Side-chain recognition in a minibinder against a UPF0102 protein

The target is UPF0102 protein SAMN05421780_101711, from Bacteroidota.

Target sequence: MNQRKELGQEGENMAARFLTDKGFEIVARNHREGRTEIDIIAQKEKLLVFVEVKARSSALHGYPEEAVSTAKAARIVAAAEQYISKTNWQGLIRFDIVSILVHKQQLQEILHLEDAFY

Starting binder sequence: SERRRRQIQAMLALSKYVLRQKRRVERRLEEAGLPDTEAGRRARRRARDRLERVFEQYPEVPEETKREFREMFQ

Structure prediction before any mutation:
Amino acid sequence: MNQRKELGQEGENMAARFLTDKGFEIVARNHREGRTEIDIIAQKEKLLVFVEVKARSSALHGYPEEAVSTAKAARIVAAAEQYISKTNWQGLIRFDIVSILVHKQQLQEILHLEDAFY
Amino acid sequence: SERRRRQIQAMLALSKYVLRQKRRVERRLEEAGLPDTEAGRRARRRARDRLERVFEQYPEVPEETKREFREMFQ
């Protein structure tokens, strides 16, 4: 079984729960626009948030929030534009990172970086 | 269409401005101890007036969207 795939799925589950606990509704998970996948799309009132989830099992690999490259950020933004067009969204839009440190399947740290890229 | 694409890109840019201005105003009022005062309410009204001038720079953004952005600023 692939431990990195399981870590990513566990991290997304934790991120979705964290966002729900903050009052967001999870509108979509792992949403694909062309070849780009958006990890979580969440909504709170008239705010639509496109969320990149970064999960890691060790602090030795640096800050998770720095893993969103300029190229990946641009791809996520382009995918969000397509989503906004298809759904005719007319509210506010934000791009966030949720960084999650998991050790032995236990949440160690969660950090919500609002307005993190774009 | 090309027009639709330009509208959405303008909506993203304007949304970023609105969110950042809202956060900036709220942060400044909290630091000054004014968030629930008459002075704070006046400051928020002035910020909304400035926002309207910025909206004029985005004619491609639909008025319905600008209306939603105003409501979120309150």
């Amino acid at each position: 079984m692939n431990q990195r795939k399981e870590l990513g799925q566990e991290g997304e589950n934790m991120a979705a729960r964290f966002l729900t606990d903050k009052g967001f509704e999870i509108v979509a998970r792992n949403h694909r626009e062309g070849r780009t996948e958006i990890d979580i799309i969440a909504q709170k009132e008239k705010l639509l948030v496109f969320v990149e989830v970064k999960a890691r099992s060790s602090a030795l690999h640096g800050y998770p929030e720095e893993a969103v490259s300029t190229a990946k950020a641009a791809r996520i933004v382009a995918a969000a534009e397509q989503y906004i067009s298809k759904t005719n969204w007319q509210g506010l839009i934000r791009f966030d990172i949720v960084s999650i440190l998991v050790h032995k399947q236990q949440l160690q740290e969660i950090l919500h970086l609002e307005d993190a890229f774009y | 269409s090309e027009r639709r694409r330009r509208q959405i890109q303008a909506m993203l840019a304007l949304s970023k401005y609105v969110l950042r201005q809202k956060r900036r105003v709220e942060r400044r009022l909290e630091e000054a101890g004014l968030p629930d005062t008459e002075a704070g309410r006046r400051a928020r009204r002035r910020a909304r007036d400035r926002l309207e001038r910025v909206f004029e720079q985005y004619p491609e953004v639909p008025e319905e969207t600008k209306r939603e952005f105003r409501e979120m600023f309150q």

All structures and outcomes here are computed, so each verdict reflects a predicted interface and no affinity has been measured.

Trial 1. Mutating the binder's first helix with L12→F and R20→M gives a poorer predicted binder. L12 rests against target E81, I93, F95 and Y118, and the larger phenylalanine also reaches V77, A80 and I84. Uncharged methionine, however, gives up the salt bridge from R20 to target D115. Although binder K16 picks up that partner, the broader packing brings no net benefit, and the starting design remains the parent sequence.

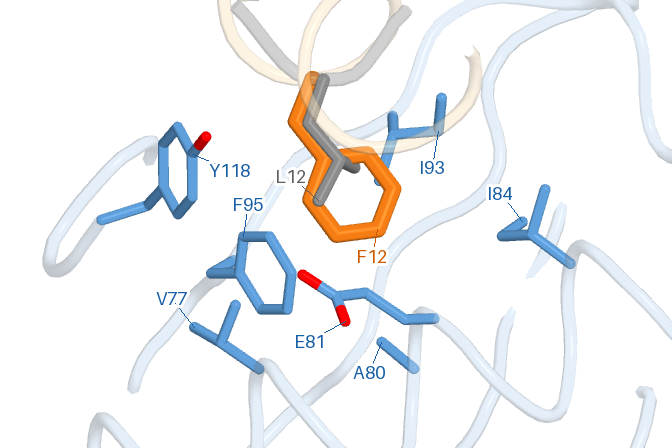
L12→F among target E81, I84, I93, F95 and Y118, with the old side chain gray, the new one orange and target residues blue. Only one of the repeated predictions is pictured each time, with dashes for its possible hydrogen bonds; only those that persist from model to model count as bonds in the text.

Trial 2. A13→M in helix 1 and M72→I in helix 3 leave predicted affinity about the same. Methionine at 13 settles against target Y118, which alanine only grazes. Isoleucine at 72 keeps target L92 but loses K46, and binder R20 no longer pairs with target D115. Gains and losses may cancel, and neither mutation is kept.

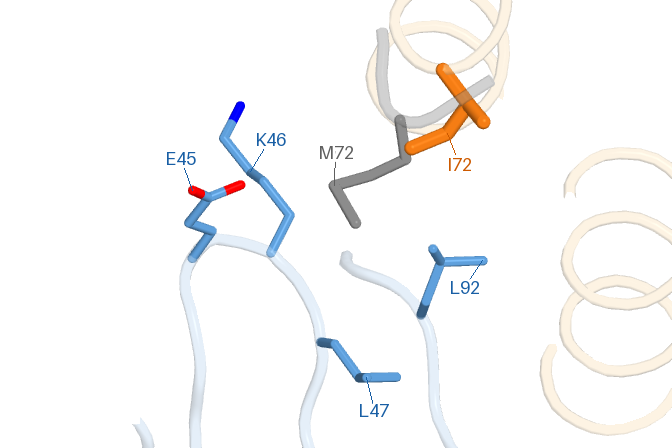
M72→I beside target E45, K46, L47 and L92.

Trial 3. The pair L12→R and E64→K underperforms badly in silico. No reliable complex emerges, so new contacts cannot be read. Arginine brings a charge to the largely hydrophobic patch around target I93 and F95, a plausible cost, while lysine reverses the charge of a helix 3 residue that lies against target Q90.

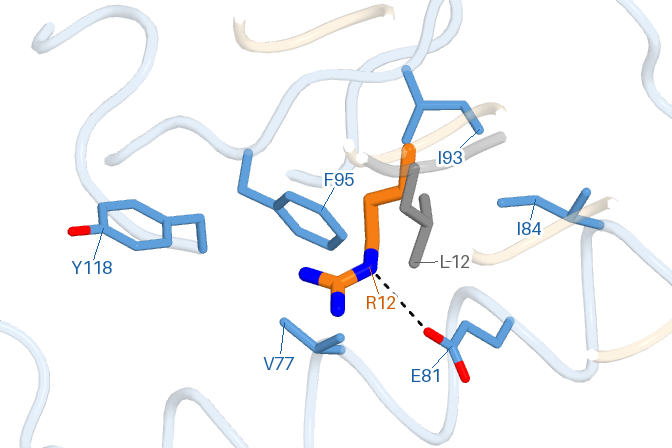
L12→R near target E81, I84, I93, F95 and Y118.

Trial 4. M11→A with V18→F is expected to reduce affinity sharply. Binder M11 makes only glancing contact, but V18 sits on target L92. The binder shifts, the new ring lies against target V77 and Y118 instead, and binder S15, K16 and E64 lose contacts. Phenylalanine may be too bulky for the place valine occupies.

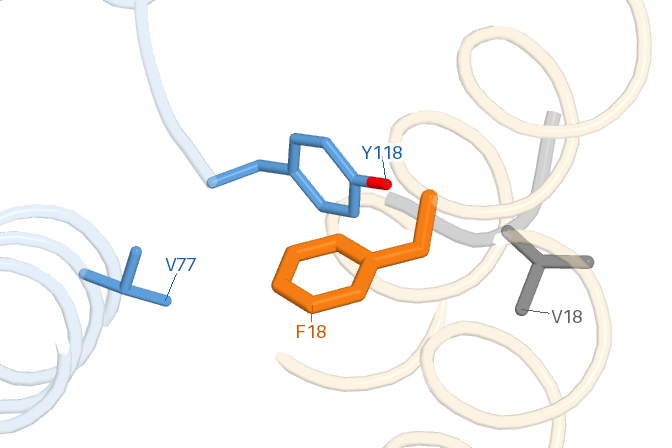
V18→F with target V77 and Y118, the old binder laid onto the new pose.

Trial 5. With E64→Y and F69→R, both in helix 3, the design is a much poorer predicted binder. Its placement on the target becomes uncertain. F69 covers target G91 and L92, a nonpolar surface that probably suits a charged arginine poorly, although the tyrosine introduced near target Q90 may share the blame.

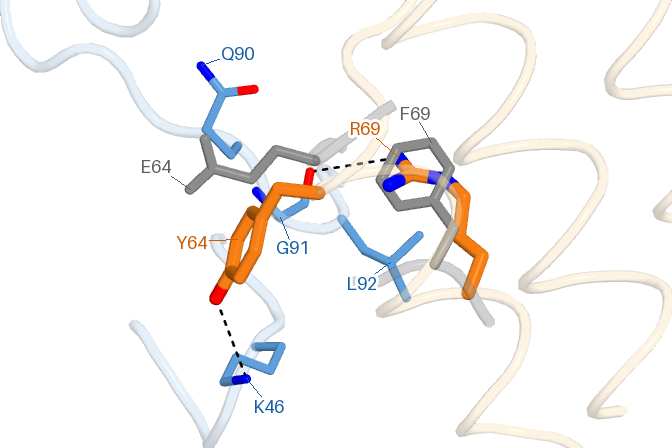
F69→R and E64→Y near target K46, Q90, G91 and L92.

Trial 6. Combining M11→K and F69→L is expected to reduce affinity greatly. The model finds no dependable binding arrangement. Leucine keeps position 69 nonpolar, though without a flat ring, while lysine places a charge near target I84, W89 and Q90. Partial burial of that charge could be costly, but the effects cannot be separated.

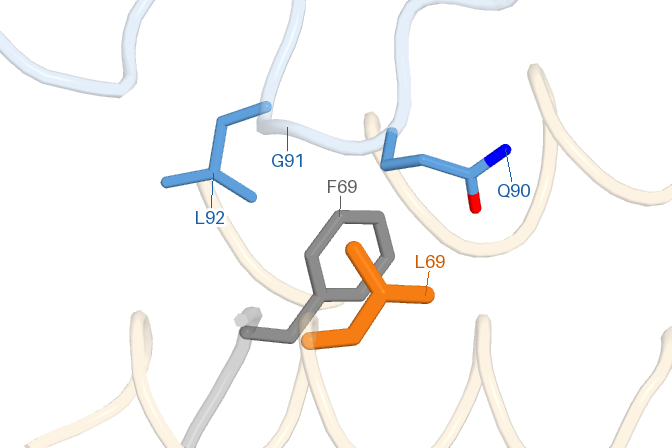
F69→L beside target Q90, G91 and L92.

Trial 7. A variant carrying A13→M and F69→T underperforms in silico. Methionine again meets target Y118, but the small threonine leaves target G91 and scarcely reaches L92. Since A13→M also appears in the neutral trial 2, suspicion falls on the lost packing at 69, without proof.

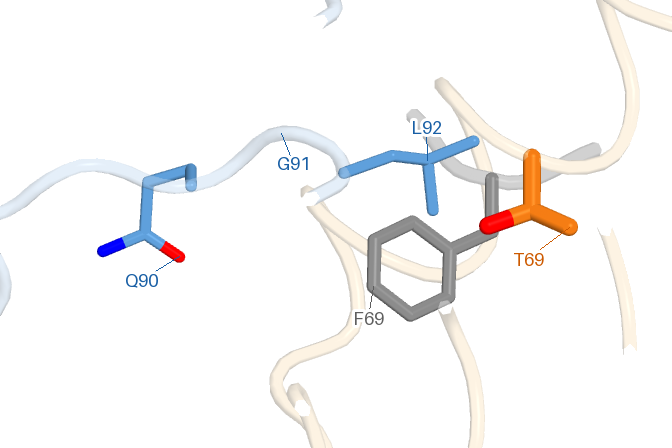
F69→T next to target Q90, G91 and L92.

Trial 8. M11→E and L19→D make a far poorer predicted binder. No credible pose is found. In the parent sequence, L19 lies across target strand residues L47, L92 and R94. Aspartate is short and holds its charge close to the helix, so it may neither cover this surface nor pair well with the arginine. Glutamate at 11 adds another charge that could be costly to bury.

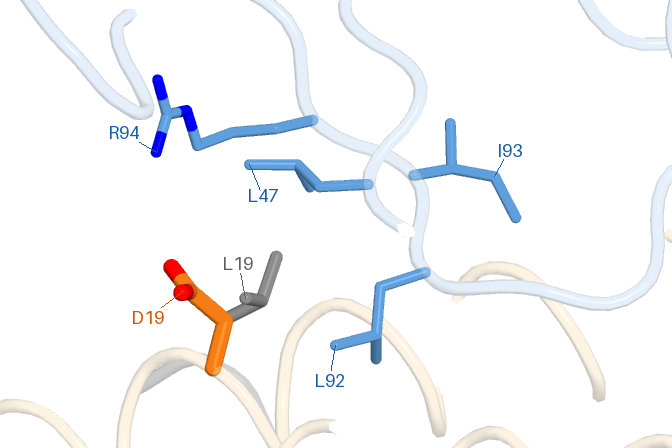
L19→D near target L47, L92, I93 and R94, the variant laid onto the earlier design's pose.

Trial 9. Introducing L12→W and K16→W is expected to reduce affinity severely. The complex is too uncertain to assign contacts. These positions lie a helical turn apart and both touch target Y118, with K16 hydrogen bonding to its backbone. Two large indole rings probably crowd this area, and the lysine's amino group is lost as well.

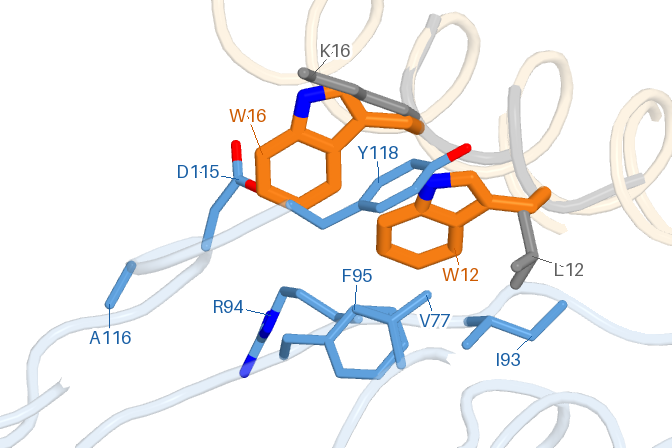
L12→W and K16→W near target I93, F95, D115 and Y118, the variant laid onto the earlier design's pose.

Trial 10. M11→Q together with L12→I gives a better predicted binder. Where methionine only brushes the target, glutamine hydrogen bonds to the backbone of loop residues W89 and G91 and rests on I93. Isoleucine keeps target I93 and Y118 and trades E81 and F95 for I84, while binder K16 gains a salt bridge to target D115. A neutral amide satisfying exposed backbone is an attractive explanation, though neither mutation is tested alone. Both enter the parent sequence.

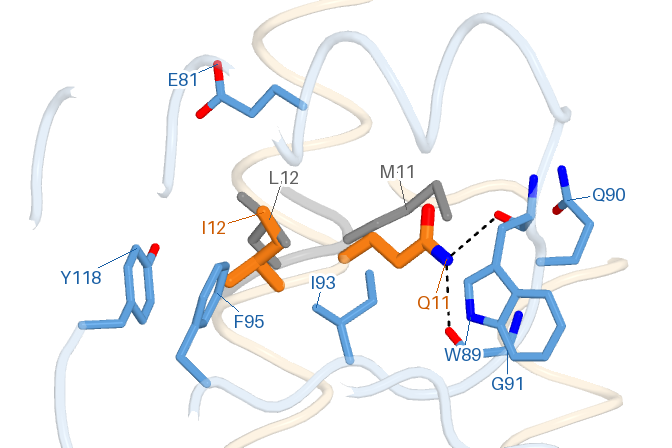
L12→I and M11→Q with target W89, G91, I93, F95 and Y118.

Trial 11. Against this new parent sequence, S15→N and K16→D underperform in silico. Asparagine preserves serine's hydrogen bond to the backbone of target I93 but loses the packing on L92. Aspartate replaces the salt bridge to target D115 with likely repulsion and drops the bond to the Y118 backbone. Binder Q11 also loses its hold on target G91 and I93.

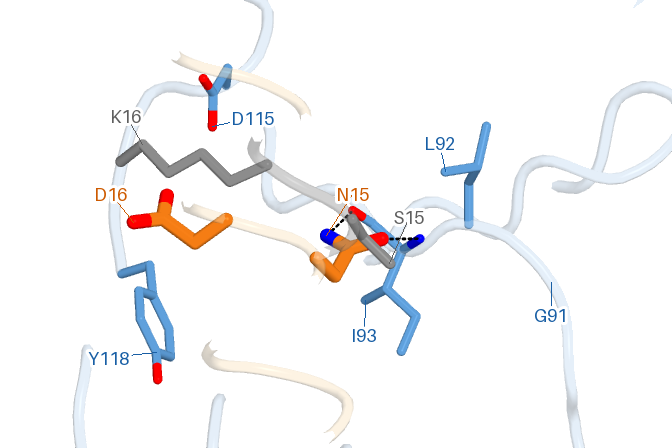
S15→N and K16→D near target L92, I93, D115 and Y118.

Trial 12. Predicted affinity is essentially unchanged by A13→L and E64→I. Leucine improves on alanine's faint contact with target Y118, isoleucine lies against target Q90 as glutamate does, and binder E71 gains a salt bridge to target K46. As in trial 2, extra packing from position 13 brings no evident reward, and the parent sequence stands.

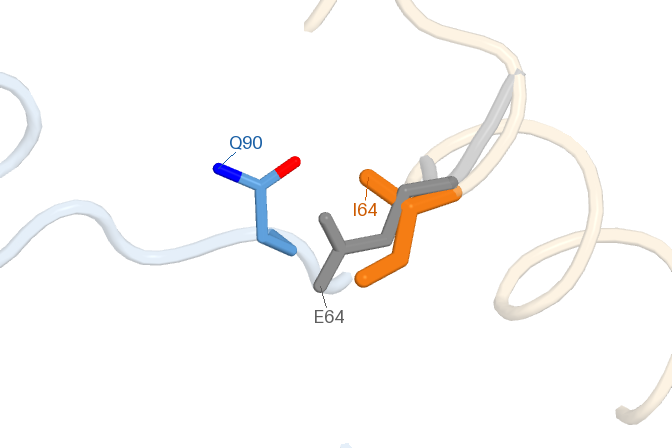
E64→I against target Q90.

Trial 13. The mutations I8→F and R20→H yield a much poorer predicted binder. I8 fits against the target helix at E81, I84 and S85. Phenylalanine leaves S85 and extends to V77, A80 and I93, while binder I12 loses I84 and I93, suggesting that the ring displaces its neighbor. Histidine, shorter than arginine and mostly neutral, does not keep the salt bridge to target D115.

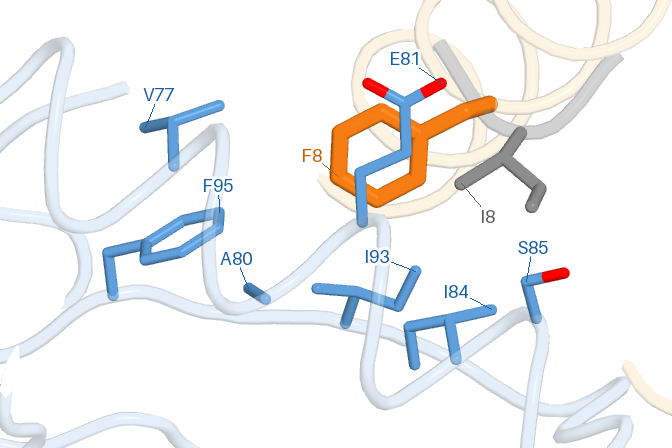
I8→F among target V77, A80, E81, I84, S85 and I93.

Trial 14. E68→I and F69→Y are expected to enhance affinity. Tyrosine retains the ring's packing on target G91 and L92 and adds a hydrogen bond to the G91 backbone. Isoleucine gives up glutamate's salt bridge to target K46 but lies against both K46 and Q90. The new bond and the nonpolar contact may each contribute, and both mutations join the parent sequence.

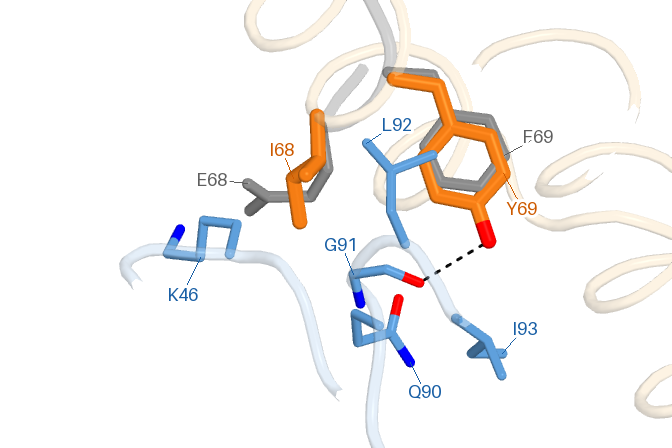
F69→Y and E68→I with target K46, Q90, G91 and L92.

Trial 15. S15→M paired with R23→H falls far below the updated parent sequence in silico. No trustworthy pose results. Binder S15 sits close against the target strand at L92 and I93, where methionine would need more room and could not supply a side-chain bond to the backbone. Histidine probably also forfeits the salt bridge from R23 to target D115.

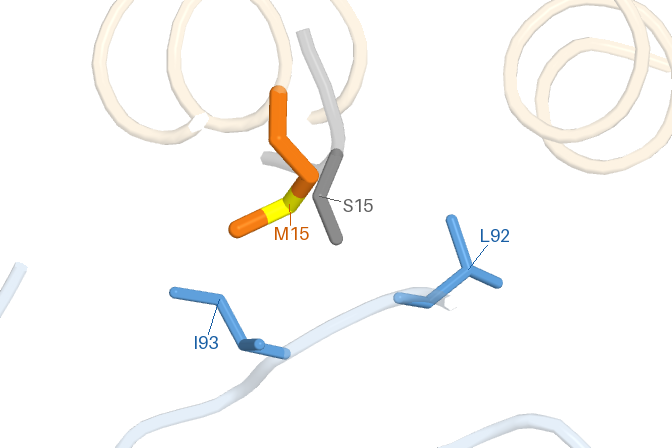
S15→M beside target L92 and I93.

Trial 16. With L19→E and Y69→A, the design performs about as well as the parent sequence in silico. Glutamate leaves target L92 but forms a salt bridge with R94, despite lying near the like-charged E114. Alanine loses the bond to target G91 and most of tyrosine's packing, while binder E64 and T65 gain contacts with target Q90. These gains may compensate, and evidently the ring at 69 is not indispensable. Neither mutation is retained.

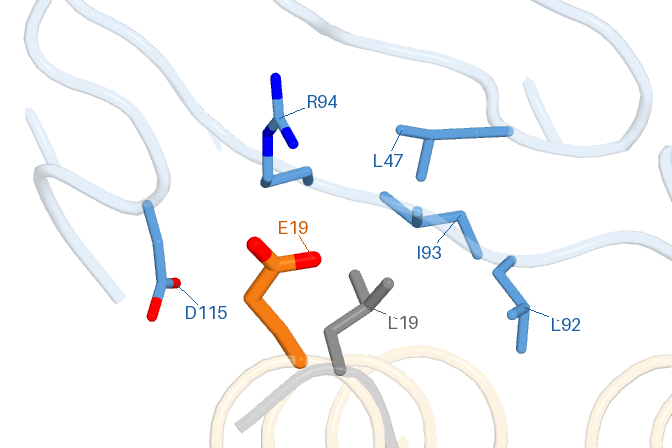
L19→E near target L47, L92, R94 and D115.

Trial 17. S15→W and I68→Q are expected to reduce affinity drastically. The binder has no well-defined placement. Tryptophan is probably too large for serine's close approach to target L92 and I93, in keeping with trial 15. Glutamine also makes the contact with target K46 and Q90 more polar, at an unknown cost.

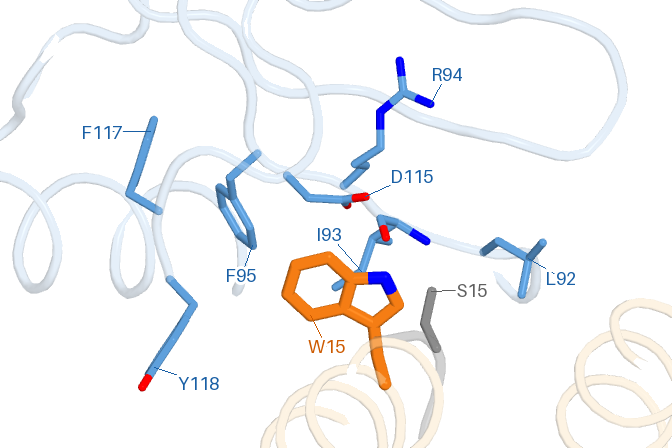
S15→W among target L92, I93, R94, F95 and Y118.

Trial 18. The combination of S15→D and Y69→R is a markedly poorer predicted binder. Aspartate still bonds to the backbone of target I93, and arginine to that of Q90 and G91, but the binder moves. Tyrosine's packing disappears, along with contacts from binder K16, R20 and I68 to target Y118, D115 and K46, respectively. Backbone hydrogen bonds apparently cannot make up for placing charges against this strand.

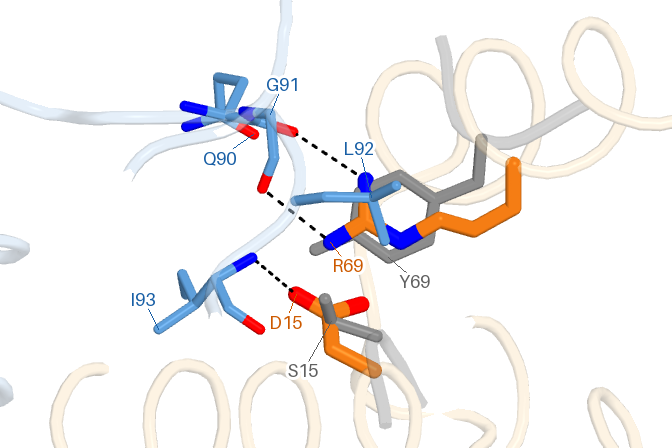
Y69→R and S15→D along target Q90, G91, L92 and I93.

Trial 19. R20→Y with Y69→W underperforms in silico. Tyrosine at 20 makes no lasting contact in place of arginine's salt bridge to target D115. Tryptophan still covers target G91 and L92 but lacks the backbone hydrogen bond, and binder K16 loses target Y118. The lost polar contacts offer a likely explanation, and the parent sequence is unchanged.

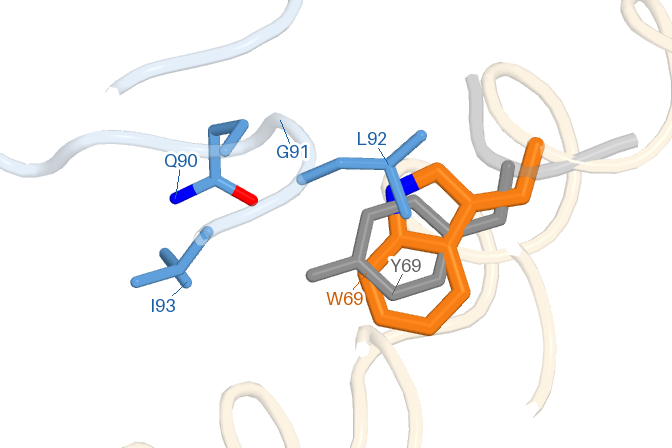
Y69→W beside target Q90, G91, L92 and I93.

The best design overall is that of trial 14, which carries M11→Q, L12→I, E68→I and F69→Y. It is a far better predicted binder than the starting design, and its interface is modelled with confidence.

Final binder sequence: SERRRRQIQAQIALSKYVLRQKRRVERRLEEAGLPDTEAGRRARRRARDRLERVFEQYPEVPEETKRIYREMFQ

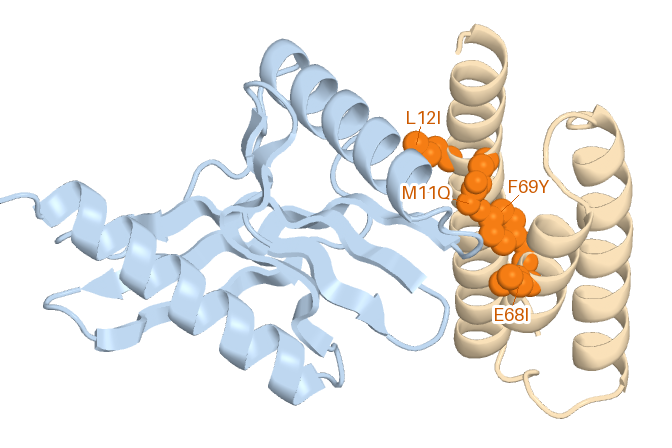
The whole final complex, with the target pale blue, the binder pale orange and side chains that differ from the start as orange spheres.

For this target, the predictions favor moderately sized aliphatic side chains along binder helix 1: I8 and I12 against target I84 and its surroundings, and V18 and L19 on target L92. They also favor neutral hydrogen bonds to the target's exposed backbone, from Q11 to W89 and G91, from a small S15 to I93, and from Y69 to G91. Positive side chains at binder 16, 20 and 23 complement target D115, while nonpolar I68 and M72 cover target K46. Binder positions 13 and 64 appear tolerant, and glutamate at 19 is accommodated together with alanine at 69.

The predictions disfavor variants with aromatic bulk at binder 8, 12, 15 or 18, charges at 11, 12, 15 or 69, aspartate at 16 or 19, or replacements for the arginines facing target D115. Because every mutation is tested with a partner, these preferences for single positions remain inferences.